# Nanobody substitutions against a bacterial putative 4-hydroxy-4-methyl-2-oxoglutarate aldolase

Target aldolase: MSGLNWGPDADARLAAIREDLAGVSTASACQLLIHLGWRNAHLLGLRPLQPLGRGVRLVGRARTCQYLMRRGPEGGHDPERRRTSAEIVLIEAIEPGDIFCVDALGVTTAGIIGDILTARLGARGAVAAIINGAVRDAPYIKEIGLPVLAATTHPSHSGRDLVAVDYDQPINMAGAQVLPGDIILADDEGALAMPLDLAEYVAEHGPLKERLEEWIRAKITAGGSIHDYYPPTPEKVAEYEHETDGRSGHARP

Starting nanobody, numbered sequentially rather than by an antibody scheme: QVQLVESGGGLVQPGGSLRLSCAASGRNFDVYDINWVRQPPGKGLEWVSGITHNGASKTYADSVEGRFTIIRDNDKKMVYLQMTSLKTEDTAVYYCAKGIAGGGSVLLDEEGQGTQVTVSS

Folding the sequences together gives this model.
Amino acid sequence: MSGLNWGPDADARLAAIREDLAGVSTASACQLLIHLGWRNAHLLGLRPLQPLGRGVRLVGRARTCQYLMRRGPEGGHDPERRRTSAEIVLIEAIEPGDIFCVDALGVTTAGIIGDILTARLGARGAVAAIINGAVRDAPYIKEIGLPVLAATTHPSHSGRDLVAVDYDQPINMAGAQVLPGDIILADDEGALAMPLDLAEYVAEHGPLKERLEEWIRAKITAGGSIHDYYPPTPEKVAEYEHETDGRSGHARP
Amino acid sequence: QVQLVESGGGLVQPGGSLRLSCAASGRNFDVYDINWVRQPPGKGLEWVSGITHNGASKTYADSVEGRFTIIRDNDKKMVYLQMTSLKTEDTAVYYCAKGIAGGGSVLLDEEGQGTQVTVSS
Repeated sequence: MSGLNWGPDADARLAAIREDLAGVSTASACQLLIHLGWRNAHLLGLRPLQPLGRGVRLVGRARTCQYLMRRGPEGGHDPERRRTSAEIVLIEAIEPGDIFCVDALGVTTAGIIGDILTARLGARGAVAAIINGAVRDAPYIKEIGLPVLAATTHPSHSGRDLVAVDYDQPINMAGAQVLPGDIILADDEGALAMPLDLAEYVAEHGPLKERLEEWIRAKITAGGSIHDYYPPTPEKVAEYEHETDGRSGHARP
Repeated sequence: QVQLVESGGGLVQPGGSLRLSCAASGRNFDVYDINWVRQPPGKGLEWVSGITHNGASKTYADSVEGRFTIIRDNDKKMVYLQMTSLKTEDTAVYYCAKGIAGGGSVLLDEEGQGTQVTVSS
């Protein structure tokens, strides 16, 4: 699979940008990606089960799992078949810093993971789980503390309607193509997926964008005009640079 | 990460021409918009021109429009600033920098020295 960002080099590159990338909101990251023509990076409609908190962002490497609608009795409640099912194989292969990403087709009539699988993901060092579908045991998942993003909750076990069929392959996460090894950035507004090269670009440009926009917001709140500040005029660029001692970059009038 | 090195400055008379070069090294040059900024003597940075990552859009400060042309060659990892009809007001240290062309921010390489352009009779 060409272009997978996997291995020691990719691990080192992610480590180098993690802190900067965690300083960028998903909204700012999305805007930076759109500038490059990179569309449909946002995993639509998937939200944390409980608020992550202001300024809290999750960064990790995607590990992917695909479900399909169940057609027959195969693999239902048979414990032997469950041990070799794709989601279990993947969960047991999770490494620290990974994000477990599941396409359950947006089907919300079955919980894809509950408290036990969430606990195992946490013990393996997962940063989060992201489920294009439902989860179960939400109160217990919240007590475990691993961030879980999902469409909703549903008490039924996944085996009722769905079967995991593959892992670490490209998947459709609610309108976003997610490859294994993609970088996930998530906050309370949801999650984005992007290749490592673009994560590096976002990490490089995003912190300045956040600082500038924070400054602009303060000026607007204090009565400044959008015509003067958004985008800033040359005079307001000079003002920004003076107030930040010229170290953060240069805004364009 | 992309690193940028400027060159091509010098002393010219008013009305003269120079071509500045910005040589890139590192990976993924072709996803970065590139800007030229300048610092006149005793003044802060002034944005001059920008070009999008794919070269589809070029923008210029009012003070240089019609006189300066920005060009990029992604195969050679180069950006150029062709300057003509130079004025004494164009005297500055010129830097190339990453940043969204037309987006209001640029990133200066702290290790970059820029290239000096002096326009003098």

All structures and effects on binding described here come from computation, not experiment.

Trial 1. The takeaway for H53V is that predicted binding deteriorates sharply. In the starting design, the binder's His53 rests against Leu36 on a target helix; with valine, no reliable complex emerges. The shorter, branched side chain may be unable to reproduce the fit of the ring. The starting sequence remains the working design.

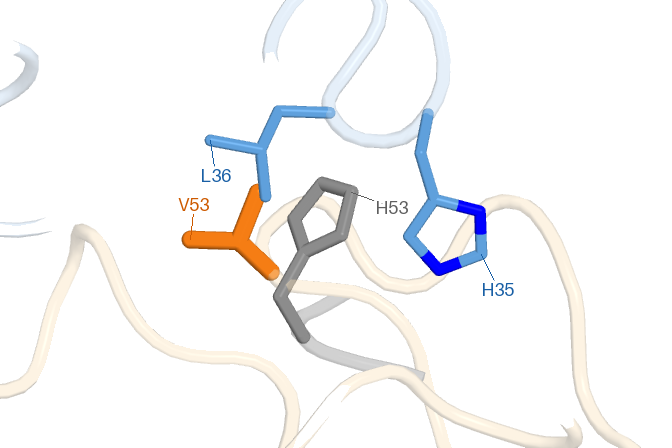
H53V, with the old side chain in gray, the new one in orange, and target His35 and Leu36 in blue. Here and below, any dashes link polar atoms that lie close in one sampled model; some don't hold up in repeat predictions, and the text doesn't count them.

Trial 2. G104D is predicted to leave the nanobody about as good a binder as before. The backbone hydrogen bond from Gly104 to target Arg252 gives way to contact between Asp104 and target Pro231. Binder Leu107 trades target Glu204 for Leu212, binder Ser105 leaves target Leu208, and binder Asp109 approaches the like-charged Glu204. Gains and losses seem to cancel, and the substitution is not kept.

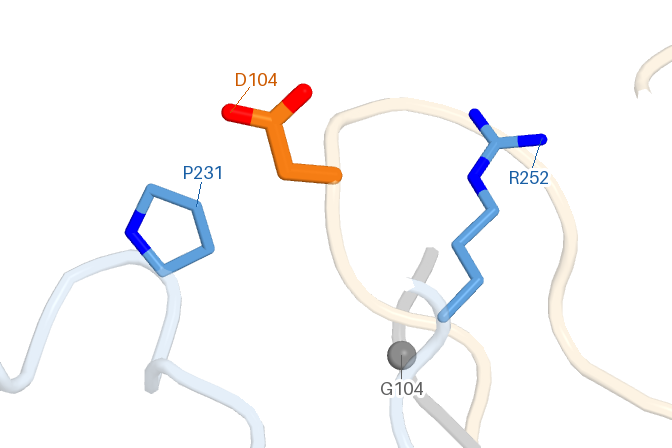
G104D near target Pro231 and Arg252, with the old binder superimposed on the new pose.

Trial 3. In terms of modelled binding, D33Y makes the binder far inferior to the working design. Binder Asp33 touches and hydrogen-bonds to target His35, whereas the tyrosine variant cannot be placed with confidence. A bulky, neutral ring is probably a poor replacement for a compact carboxylate beside this histidine. Asp33 stays.

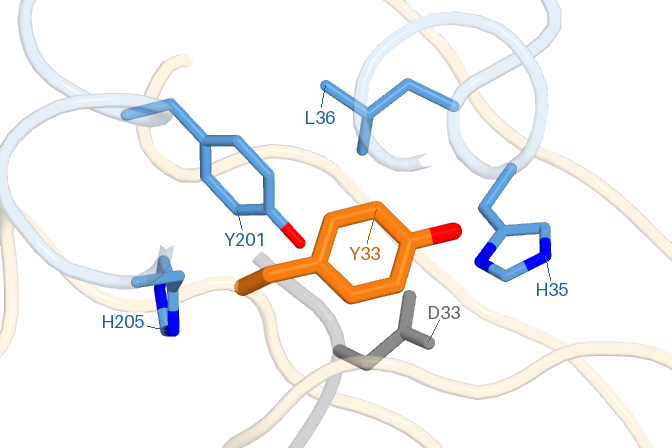
D33Y with target His35, Leu36, Tyr201 and His205.

Trial 4. L107M greatly lowers computed affinity. Binder Leu107 lies against target Glu204, and with methionine the binding mode becomes uncertain. Leucine's branched shape may suit this helix better than a flexible chain, although that contact hardly explains so large a loss. Leucine is retained.

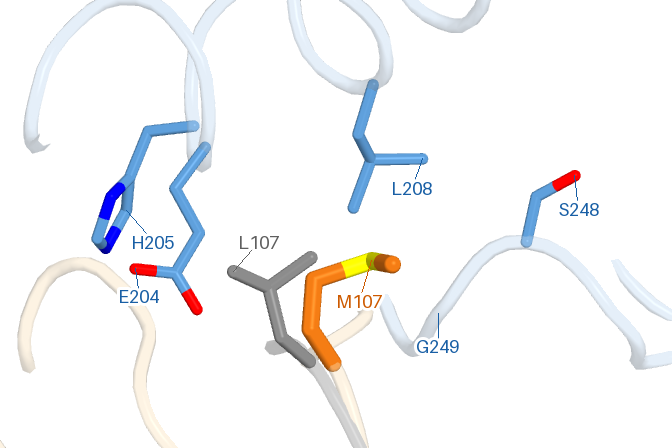
L107M overlaid on the earlier design's pose, near target Glu204, His205 and Leu208.

Trial 5. If the binder takes on V106E, its engagement with the target is expected to be severely impaired. Binder Val106 makes a backbone hydrogen bond with His250 on a target strand, and the variant yields no dependable pose. Glutamate has the same backbone groups, so the loss may reflect valine's greater preference for an extended conformation, or the cost of added charge. Val106 stays.

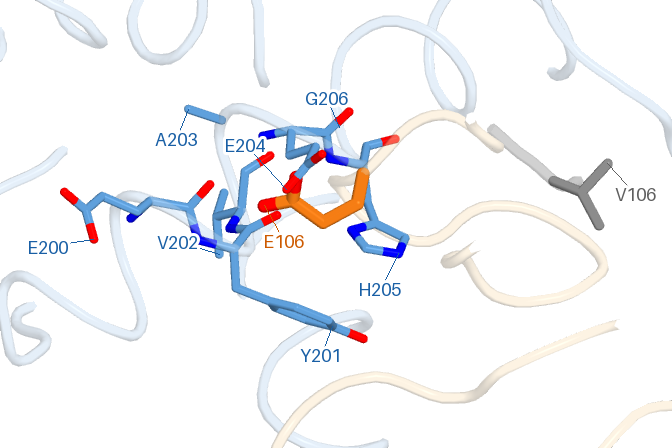
V106E overlaid on the earlier design's pose, with target residues Glu200 through Gly206.

Trial 6. With D33N, predicted binding deteriorates steeply. Binder Asp33 hydrogen-bonds to target His35, and asparagine is similar in size and can also form such bonds, yet the variant has no convincing placement. This suggests that the negative charge itself matters. The working design is unchanged.

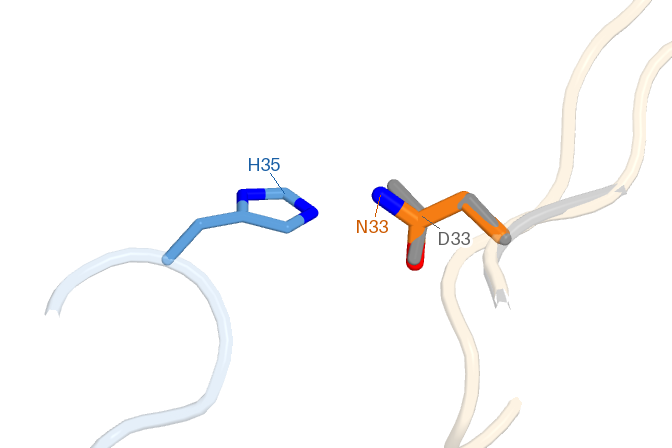
D33N overlaid on the earlier design's pose, beside target His35.

Trial 7. Y32P leaves the nanobody a much weaker binder in the prediction. Its Tyr32 lies across target Tyr201, Glu204 and His205 and hydrogen-bonds to Glu204; the proline variant finds no well-defined position. Proline offers neither an aromatic face nor a hydroxyl, and may also distort the binder's loop. Tyrosine is kept.

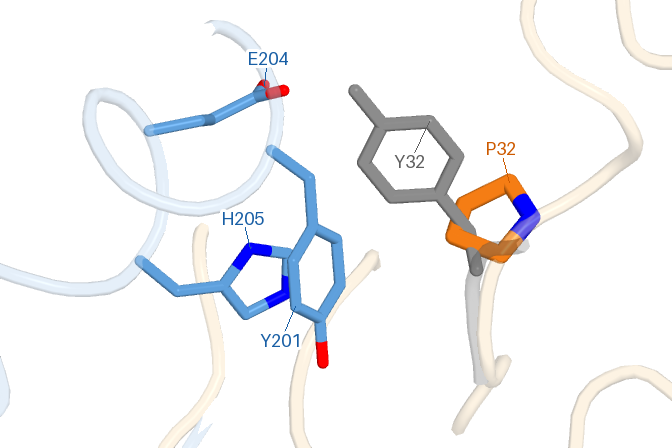
Y32P overlaid on the earlier design's pose, with target Tyr201, Glu204 and His205.

Trial 8. For binding the target, G102W is predicted to make the binder superior to the working design. Gly102 has no consistent partner, whereas Trp102 meets the target's helical Leu212, Glu213 and Ile216 and loop residue Pro232, and hydrogen-bonds to Glu213. The indole plausibly suits this patch by covering nonpolar surface while offering a hydrogen-bond donor. Elsewhere, binder Ser105 shifts from target Leu208 to Ala251, and binder Leu107 from target Glu204 to Leu212. Binder Thr59 gains target Arg252, while binder Ile100 loses target His35. G102W joins the working design.

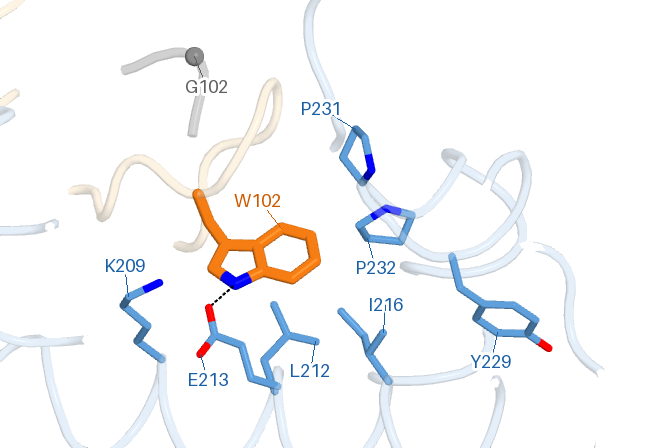
G102W among target Leu212, Glu213, Ile216 and Pro232, with the old binder superimposed on the new pose.

Trial 9. D33N, now made alongside Trp102, again lowers computed affinity drastically. The pose in which binder Asp33 bonds to target His35 is replaced by no reliable arrangement. The added tryptophan contacts apparently cannot compensate for losing the carboxylate, and the substitution is dropped.

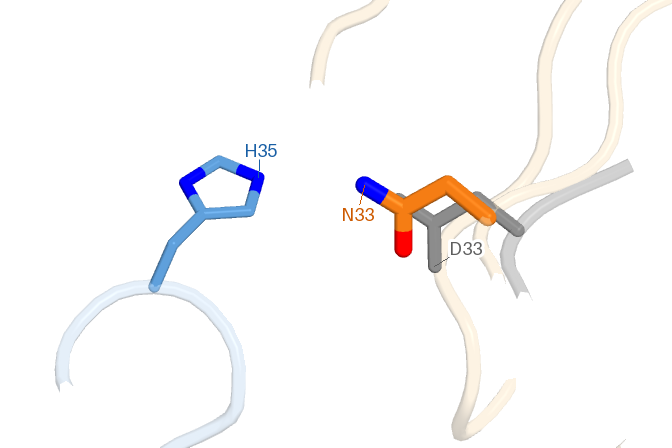
D33N beside target His35.

Trial 10. If the binder takes on G99S, its engagement is expected to be impaired. Glycine and serine alike only graze target His205. Binder Ser105 gains a hydrogen bond to the backbone of target Pro232 but leaves Ala251, and binder Lys98 loses its packing against target Glu204. The effect therefore looks indirect, perhaps through a change in loop shape. Gly99 stays.

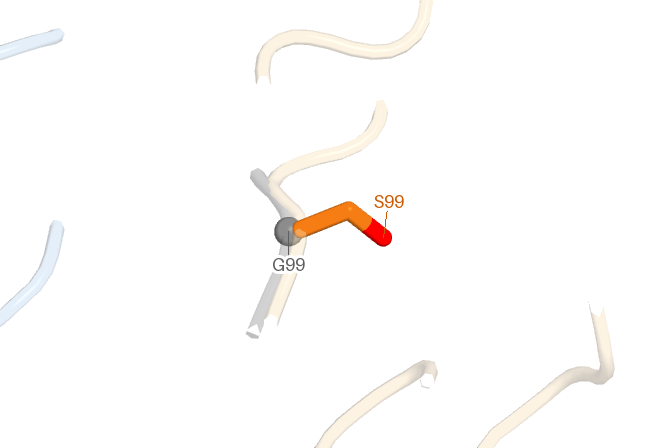
G99S, with no target residue near enough to be drawn.

Trial 11. The takeaway for E110Y is that modelled binding deteriorates. Binder Glu110 has no lasting target contact, while Tyr110 reaches target Gly249. Binder Ser105 again exchanges target Ala251 for a bond to the Pro232 backbone, and packing is lost between binder Thr59 and target Arg252, and between binder Lys98 and target Glu204. The new contacts seem not to repay these losses, and Glu110 is retained.

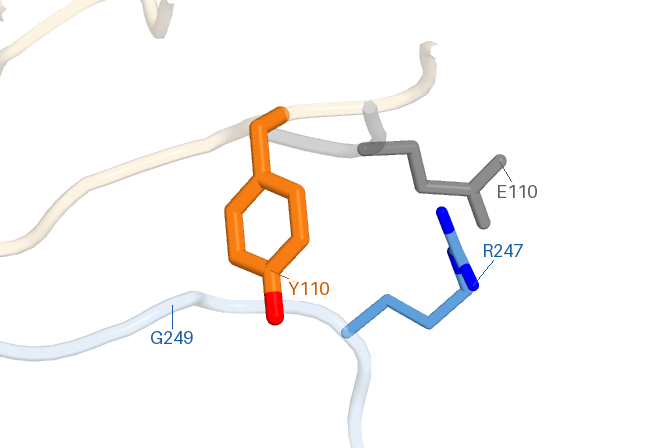
E110Y with target Arg247 and Gly249.

Trial 12. S105L is predicted to leave the nanobody a stronger binder. Its Ser105 touches target Ala251, whereas Leu105 nestles against target Pro232, Val237 and Arg252. A larger nonpolar side chain probably fills this space better, next to the patch that Trp102 covers. Binder Ile100 also gains target Leu32, although binder Thr59 and Val106 lose packing against target Arg252, and binder Leu107 leaves target Leu208. S105L is carried forward.

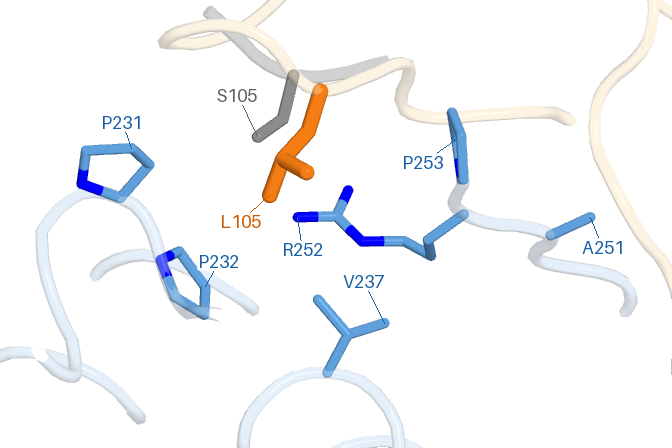
S105L among target Pro232, Val237, Ala251 and Arg252.

Trial 13. In terms of computed binding, H53K makes the binder far inferior to the working design. Binder His53 sits against target Leu36, and the lysine variant gives no trustworthy complex. Since both a short nonpolar chain and a long charged one fare badly, the site may favor histidine's flat ring. His53 stays.

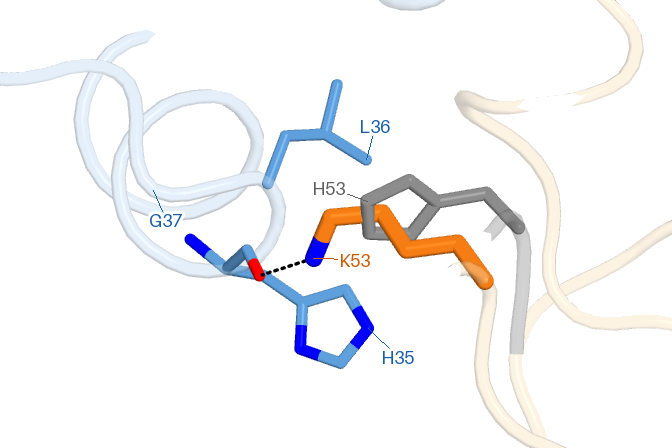
H53K with target His35, Leu36 and Gly37.

Trial 14. D33S sharply lowers predicted affinity. With serine replacing the binder aspartate that bonds to target His35, the nanobody's position is unresolved. Tyrosine, asparagine and serine differ in size but all lack a negative charge, which strengthens the inference that the carboxylate is needed. The substitution is set aside.

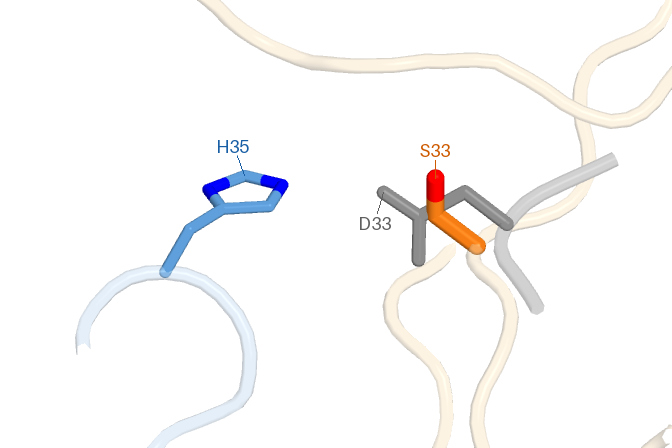
D33S beside target His35.

Trial 15. If the binder takes on V31L, its engagement with the target is expected to be enhanced. Binder Val31 contacts target Leu36 and Tyr201. Leu31 keeps Tyr201 and exchanges Leu36 for Asp197 and Leu198, so its extra reach appears to seat it better along that target helix. The gain comes despite a lost hydrogen bond between binder Asn28 and target Glu200. V31L is kept.

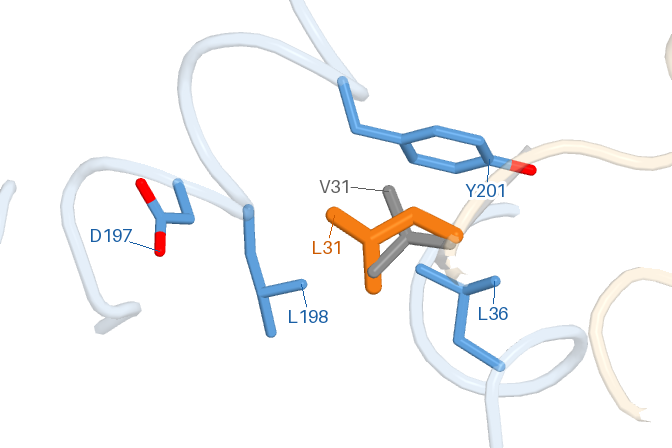
V31L with target Leu36, Asp197, Leu198 and Tyr201.

The best design of the series carries V31L/G102W/S105L. Its modelled interface is confident, and its predicted binding is far better than that of the start.

Final sequence: QVQLVESGGGLVQPGGSLRLSCAASGRNFDLYDINWVRQPPGKGLEWVSGITHNGASKTYADSVEGRFTIIRDNDKKMVYLQMTSLKTEDTAVYYCAKGIAWGGLVLLDEEGQGTQVTVSS

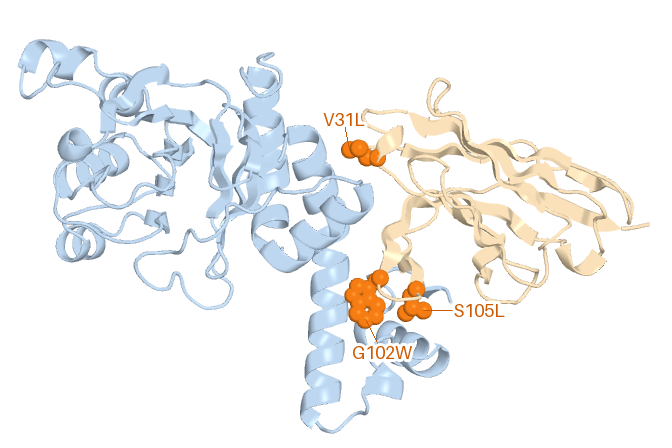
The final complex, with the target in pale blue, the binder in pale orange and the V31L/G102W/S105L side chains as orange spheres.

Against this target, the predictions favor larger nonpolar side chains where they can reach hydrophobic surface. Binder Trp102 covers target Leu212, Ile216 and Pro232 while bonding to Glu213. Binder Leu105 meets target Pro232 and Val237, and binder Leu31 meets target Leu198 and Tyr201.

They also favor keeping the binder's Asp33 carboxylate at target His35, its aromatic Tyr32 across target Tyr201, Glu204 and His205, and its His53 ring beside target His35 and Leu36. In the binder's long loop, Gly99, Val106 and Leu107 each outperform the alternative tried, and the backbones of Val106 and Leu108 end up bonded to target Arg252 and His250, respectively. Salt bridges from binder Arg27 and Lys98 to target Glu200 and Glu204 persist, though no trial tests them directly.

The predictions disfavor neutralizing binder position 33, placing proline at 32, valine or lysine at 53, glutamate at 106 or methionine at 107. Added bulk alone is not enough: serine at 99 and tyrosine at 110 gain little direct contact and come with lost packing elsewhere.